A binder to this site on alpha-amylase from Dyadobacter faced a mixed chemical problem. The site's helices and strands carry aliphatic and aromatic side chains alongside charged and polar ones, and displacing water is favorable for the first kind but costly for the second unless new partners are supplied. Every structure and outcome described here was computed, and none was measured.

The target sequence was: MDKTTNSTWPQADIKLTIREFLKVYQKNPLAMAKLQSLIESQPALKEGSHHWRPTSEDGREFTLQRPHTDNLPYILAWSQILDDREVLCAINLDQRKQAALYVTIDQAMYAQDEKLYRFLGPGQIPAELNIEDRNGKSVRLTIPPNTLVIYGKRSMLL

The starting binder, a nanobody, was: EVQLVESGGGLVQAGGSLRLSCAASGFDIELFLTYWYRQAPGKEREWVAAIFGEGFTNYADSVKGRFTISRDNSKNTVYLQMNSLKPEDTAVYYCNVFDLFSPSPKPNYWGQGTQVTVSS

Residues are numbered sequentially along each chain, not by an antibody scheme. The nanobody met the target through its three binding loops, CDR1 to CDR3, and its framework residues Tyr37 and Trp47. A script made each variant from the best design so far, called the reference.

## Variant 1: L31I+Y35H+F52L

Our calculations indicated that L31I+Y35H+F52L was neutral toward complex formation. In CDR1, Ile31 lay against target Lys15 and Arg19 as leucine had, and His35 hydrogen-bonded to target Gln36 where tyrosine had packed. In CDR2, Leu52 kept the contact with target Met32 and added Leu22. Each position retained its partners, which may explain the tie, and the starting design remained the reference.

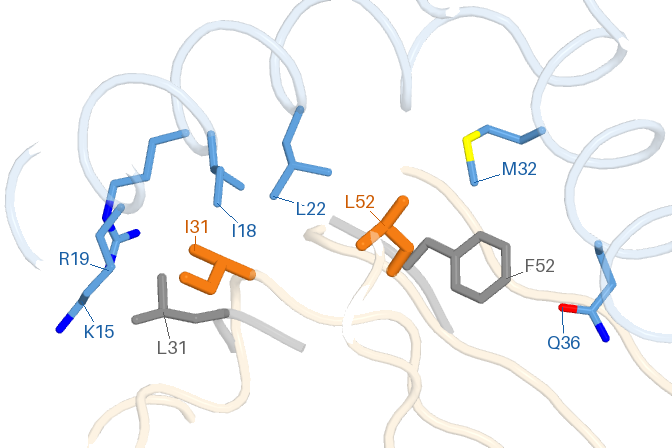
L31I and F52L, with old side chains in gray, new ones in orange, and target residues including Lys15, Arg19, Leu22 and Met32 in blue. These views use one predicted model apiece and draw its polar contacts as dashes; the discussion ignores those that don't recur across predictions.

## Variant 2: L31K+Y35W+G53A

Predicted binding of L31K+Y35W+G53A was on par with that of the reference, which was retained. Lys31 replaced leucine's packing with a positive charge near target Arg19, while the larger Trp35 reached beyond target Gln36 to Ile39 and Lys46. CDR2 position 53 only grazed target Gln26 with either residue. Repulsion and added packing may have offset each other.

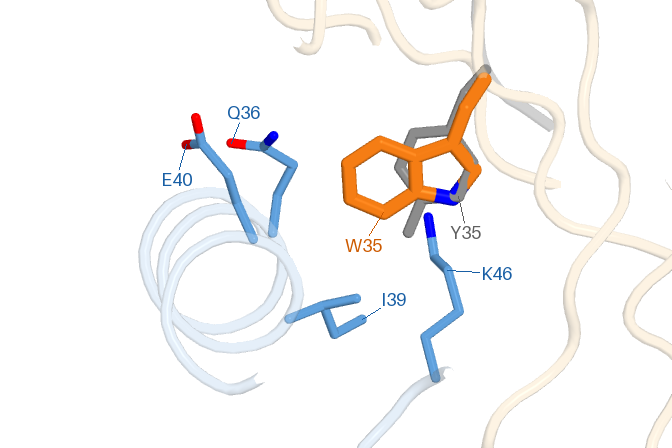
Y35W beside target Gln36, Ile39, Glu40 and Lys46.

## Variant 3: L31E+F101L

Following L31E+F101L, the target was expected to be bound about as well as by the reference. Glu31 formed a salt bridge with target Arg19. In CDR3, Phe101 had contacted target Ile18, Trp78, Ile91 and Leu148, but the smaller leucine reached only Ile18 and Trp78. The new charge pair possibly compensated for lost nonpolar contact. Neither replacement was kept.

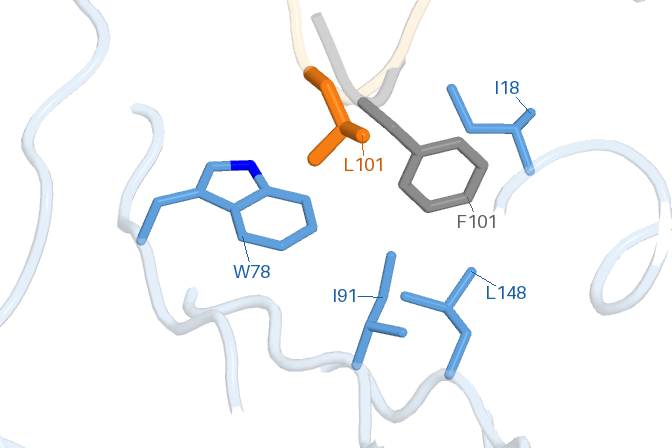
F101L among target Ile18, Trp78, Ile91 and Leu148.

## Variant 4: A50K+E54D+L100F

Variant A50K+E54D+L100F behaved in the model as a compromised binder and was discarded. In the reference, Ala50 of CDR2 brushed target Gln36, Glu54 made a backbone hydrogen bond with target Gln26, and Leu100 of CDR3 rested on target Leu45. The variant could not be placed reliably on the target, so contacts could not explain the loss or assign it to one replacement.

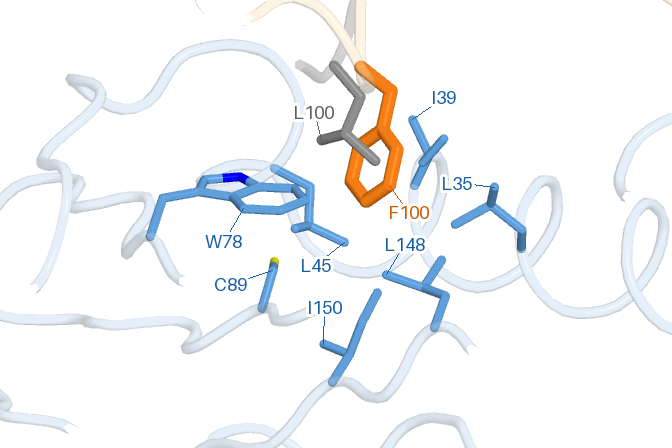
L100F with target residues including Leu35, Ile39, Leu45 and Trp78.

## Variant 5: E30D+L33F+S104Y

Our calculations indicated that E30D+L33F+S104Y favored complex formation. Leu33 of CDR1 had scarcely reached target Ile39, whereas Phe33 packed against both Leu35 and Ile39 on a target helix. The shorter Asp30 lost glutamate's salt bridge to target Arg19, and Tyr104 in CDR3 made less contact with target His50 than serine had. Better coverage of the helix's nonpolar face was a plausible source of the gain, although it was not isolated. All three replacements entered the new reference.

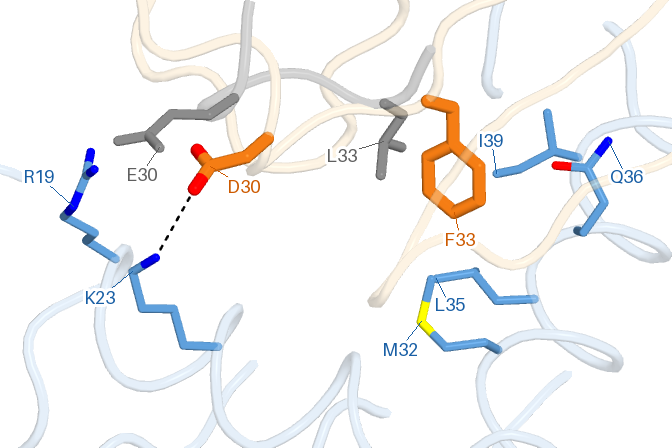
L33F and E30D with target residues including Arg19, Leu35 and Ile39.

## Variant 6: F33Y+Y104D

Predicted binding of F33Y+Y104D was weaker than that of the reference, and the pair was dropped. Tyr33 kept target Leu35 but exchanged Ile39 for Met32 and Gln36, while Asp104 made fuller contact with target His50. A hydroxyl may have suited the nonpolar helix face poorly, or the new carboxylate may have been costly to desolvate.

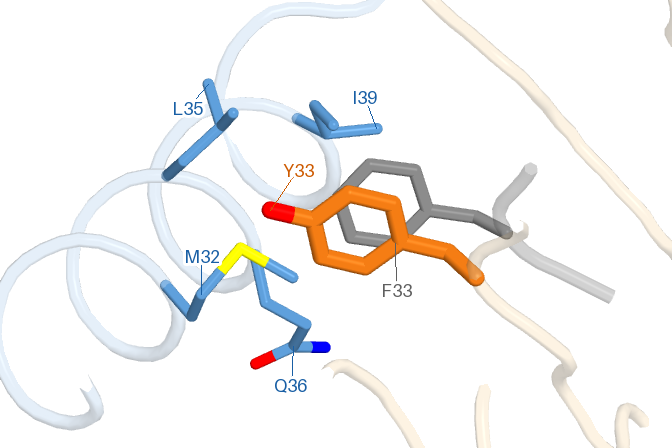
F33Y beside target Met32, Leu35, Gln36 and Ile39.

## Variant 7: L31Y+F33I+Y104S

Following L31Y+F33I+Y104S, the target was predicted to be held about as well as before. Tyr31 preserved the packing against target Arg19 and added a backbone hydrogen bond with Gln26. Ile33 met target Met32 and Gln36 instead of Leu35 and Ile39, and position 104 stayed marginal to target His50. Elsewhere, binder Asn108 lost target Lys46 and Glu47. Gains and losses apparently balanced, and the reference stood.

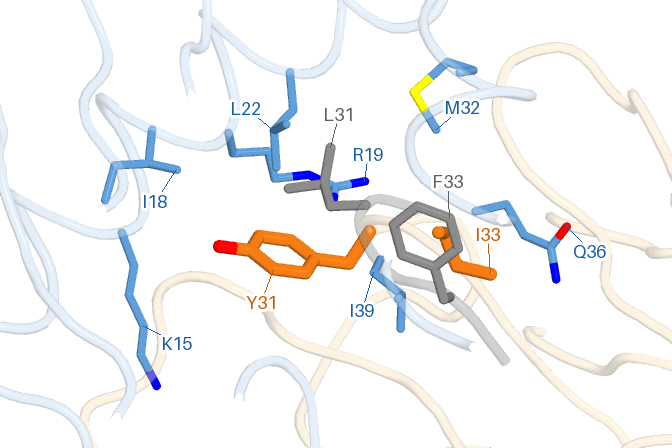
L31Y and F33I with target residues including Arg19, Met32, Gln36 and Ile39.

## Variant 8: D30S+L31Y

Variant D30S+L31Y was modelled as a binder equivalent to the reference and was not adopted. Ser30 gave up aspartate's slight contact with target Arg19, while Tyr31 both packed against that arginine and hydrogen-bonded to it. Binder Asp28, however, lost its salt bridge to the same residue, so one polar interaction may simply have replaced another.

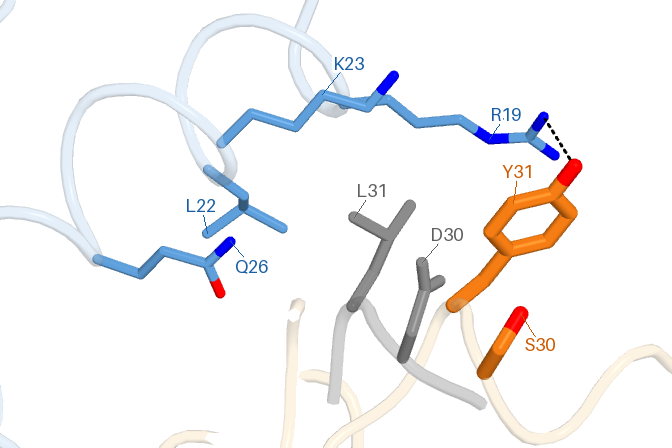
L31Y and D30S near target Arg19, Leu22, Lys23 and Gln26.

## Variant 9: D30A+F101Y

By our calculations, D30A+F101Y disfavored complex formation, leaving the reference unchanged. Ala30 made no lasting contact. Phe101 had sat among target Ile18, Phe21, Leu22, Trp78 and Ile91, whereas Tyr101 met Ile18, Leu22 and Leu148. Since removing Asp30 had been tolerated in variant 8, suspicion fell on the hydroxyl brought into this hydrophobic cluster, though the evidence was indirect.

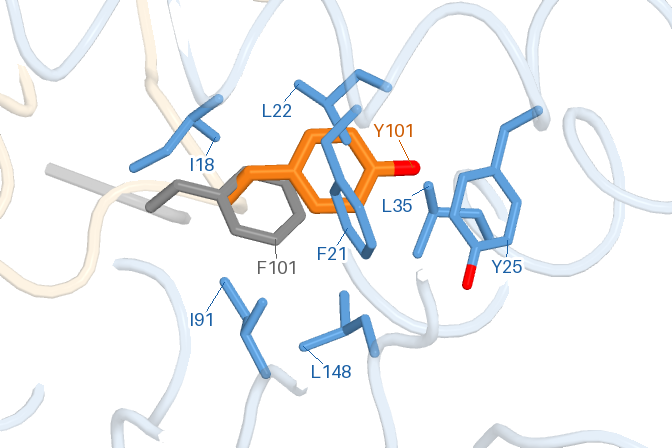
F101Y with target residues including Ile18, Phe21, Leu22, Ile91 and Leu148.

## Variant 10: S102N+N108E

Computed binding of S102N+N108E was weaker than that of the reference, so neither CDR3 replacement was kept. Position 102 still only skimmed target His50. Glu108 gained a salt bridge to target Lys46 but put a negative charge beside target Glu47, to which asparagine had hydrogen-bonded. Binder Asn96 also lost its hydrogen bond to target Lys46. The salt bridge seemingly did not repay these costs.

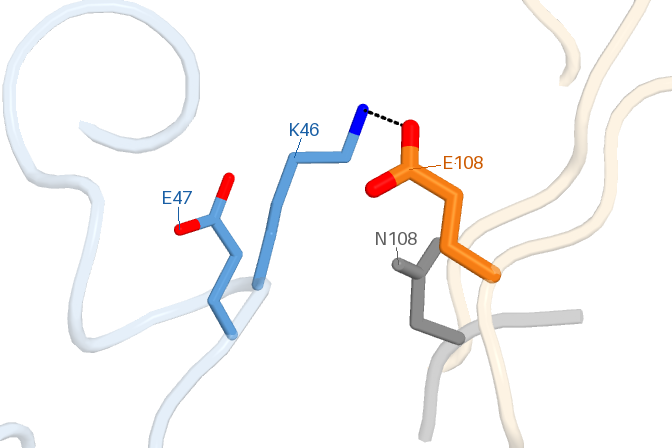
N108E beside target Lys46 and Glu47.

## Variant 11: N96D+L100E

Following N96D+L100E, the target was expected to be bound far worse, and the variant was rejected. In the reference CDR3, Asn96 hydrogen-bonded to target Lys46 and Leu100 lay against target Trp78. No dependable pose emerged for the variant. Burying two new carboxylates, one at a formerly nonpolar contact, could have been expensive, but this remained conjecture.

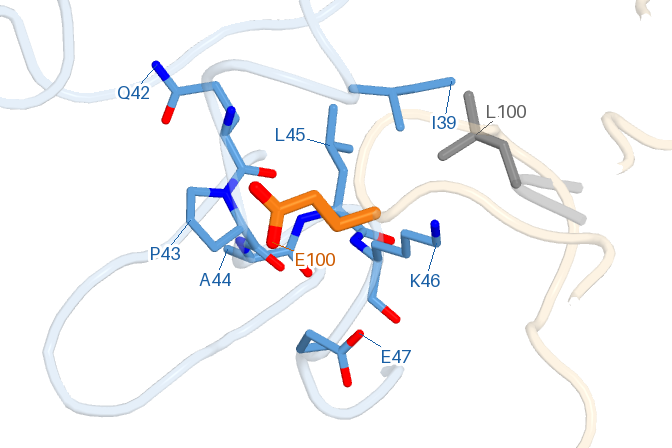
L100E, with the variant laid onto the earlier design's pose, near target Ile39, Leu45, Lys46 and Glu47.

## Variant 12: L31Y+Y35S

Variant L31Y+Y35S behaved in the calculations as a greatly improved binder and became the reference. Leu31 had contacted target Arg19 alone, but Tyr31 spread along the helix to Leu22 and Lys23. Ser35 gave up tyrosine's packing against target Lys46 and only grazed Glu40. Framework Tyr37 and Trp47 gained packing against that glutamate, and binder Leu100 regained target Leu45.

L31Y had brought no net gain in variants 7 and 8. A small residue at 35 may therefore have let the surfaces settle together, or the earlier companion replacements may have masked a benefit of Tyr31.

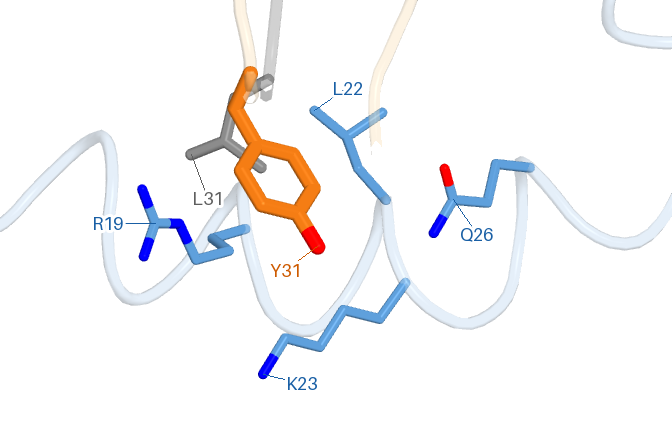
L31Y alongside target Arg19, Leu22, Lys23 and Gln26.

## Variant 13: D28K+D30N+F52Y

Predicted binding of D28K+D30N+F52Y was far weaker than that of the reference, which was retained. CDR1 position 28 had no stable contact before or after. Asp30, however, had acquired a salt bridge to target Arg19 in the reference, and Asn30 lost it. Tyr52 kept target Met32 but not Leu22, and binder Tyr31 lost target Arg19 and Lys23. Making CDR1 more positive beside a basic helix probably contributed, as may the hydroxyl at 52.

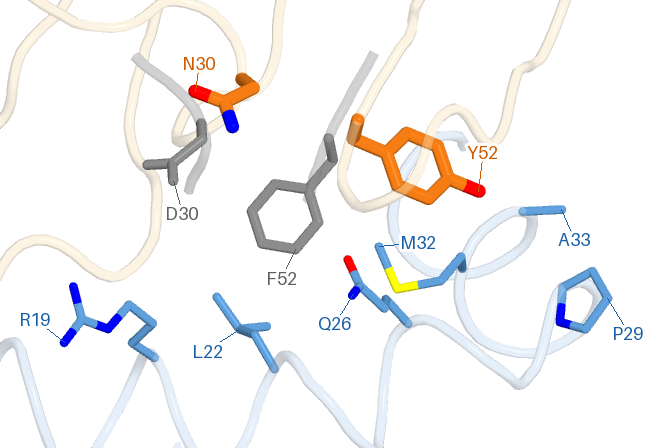
F52Y and D30N with target residues including Arg19, Leu22, Gln26 and Met32.

## Variant 14: L100D+S102G

Following L100D+S102G, the target was predicted to be bound much less well, and both replacements were discarded. Asp100 abandoned leucine's contact with target Leu45 and hardly reached Ile18 and Leu22. Gly102, like serine, made only glancing contacts. Between them, Phe101 shifted from target Ile18 and Ile91 to Cys89 and Ile150. As in variant 11, an acid at 100 accompanied a large loss, although glycine may also have loosened the loop.

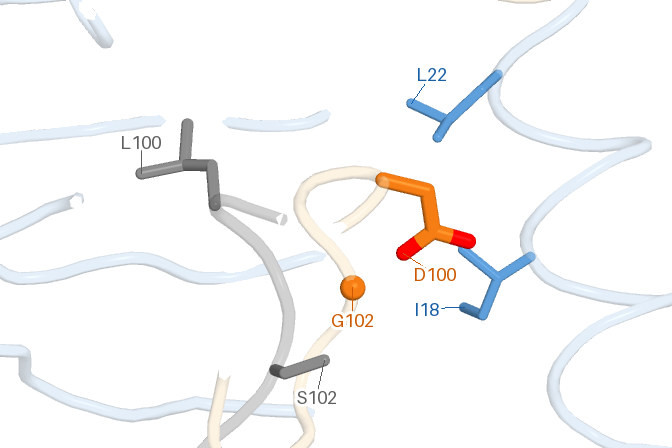
L100D and S102G near target Ile18 and Leu22, with the old binder laid onto the new pose.

## Variant 15: F32S+L100F

Variant F32S+L100F was modelled as an improved binder and became the reference. In CDR1, Ser32 gave up only a faint contact with target Lys15. Leu100 had rested on target Leu45, whereas Phe100 lay among Leu35, Ile39, Trp78 and Leu148, spanning the target's helix and strands. Filling this nonpolar space was the likelier cause, though neither replacement was tested alone. The result suggested that variant 4, which also contained L100F, had suffered from its other replacements or its different background.

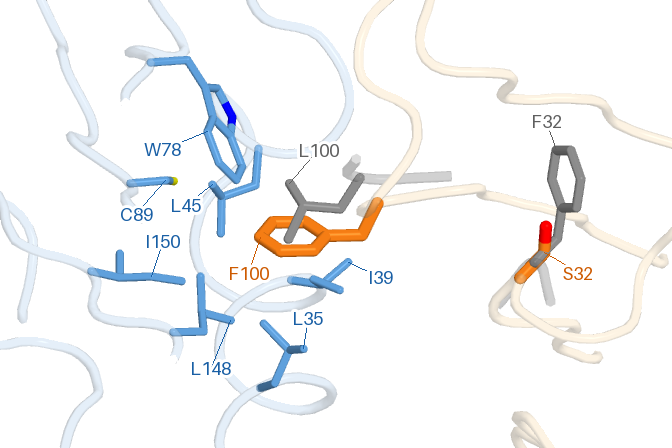
L100F and F32S with target residues including Leu35, Ile39, Trp78 and Leu148.

## Variant 16: F52H+P103I

Our calculations indicated that F52H+P103I strongly disfavored complex formation, and it was not kept. The more polar His52 retained target Met32 but traded Leu22 and Gln26 for Gln36. In CDR3, Ile103 kept proline's contacts with target Ile18 and Pro67 but lost Trp52. Binder Asp30 also lost its salt bridge to target Arg19, and binder Glu54 its hydrogen bonds to target Gln26. Poorer packing at 52 or the loss of proline's rigidity may have unsettled the wider interface.

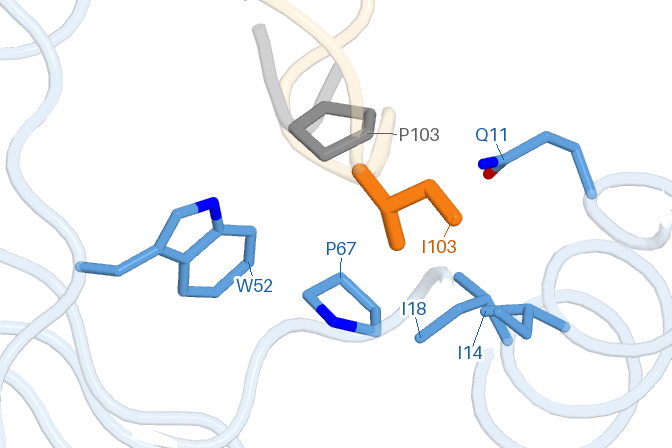
P103I with target residues including Ile18, Trp52 and Pro67.

## The resulting design

The best design was variant 15, which carried E30D+L31Y+F32S+L33F+Y35S+L100F+S104Y relative to the start. It was predicted to bind far better than the starting nanobody, with a confidently modelled interface.

Its sequence was: EVQLVESGGGLVQAGGSLRLSCAASGFDIDYSFTSWYRQAPGKEREWVAAIFGEGFTNYADSVKGRFTISRDNSKNTVYLQMNSLKPEDTAVYYCNVFDFFSPYPKPNYWGQGTQVTVSS

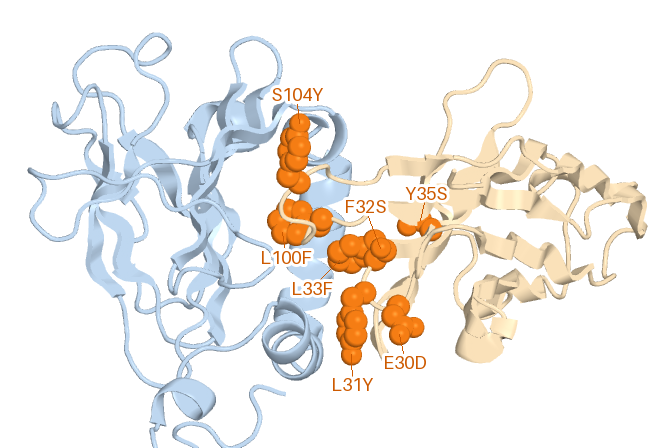
The whole final complex, with the target in pale blue, the binder in pale orange, and side chains that differ from the start as orange spheres.

The predictions favored a hydrophobic center built from binder Phe33, Phe98, Phe100 and Phe101, together covering target Leu35, Ile39, Trp78, Ile91 and Leu148. Binder Phe52 and Phe56 extended it over target Met32, and binder Pro103 over target Ile18 and Trp52. In CDR1, they favored tyrosine at 31 combined with serine at 35, and an acid at 30 facing target Arg19, though that acid was dispensable in one earlier background. Hydrogen bonds completed the interface, joining binder Tyr37 to target Glu40 and Lys46, binder Glu54 to target Gln26, binder Asn58 to target Gln36, and binder Asn96 to target Lys46.

Since every replacement was tested in combination, the warnings are inferences. The predictions argued against acids at binder position 100, more polar rings at 33, 52 and 101, loss of Pro103, a more positive CDR1 around 28 and 30, and an acid at 108 beside target Glu47.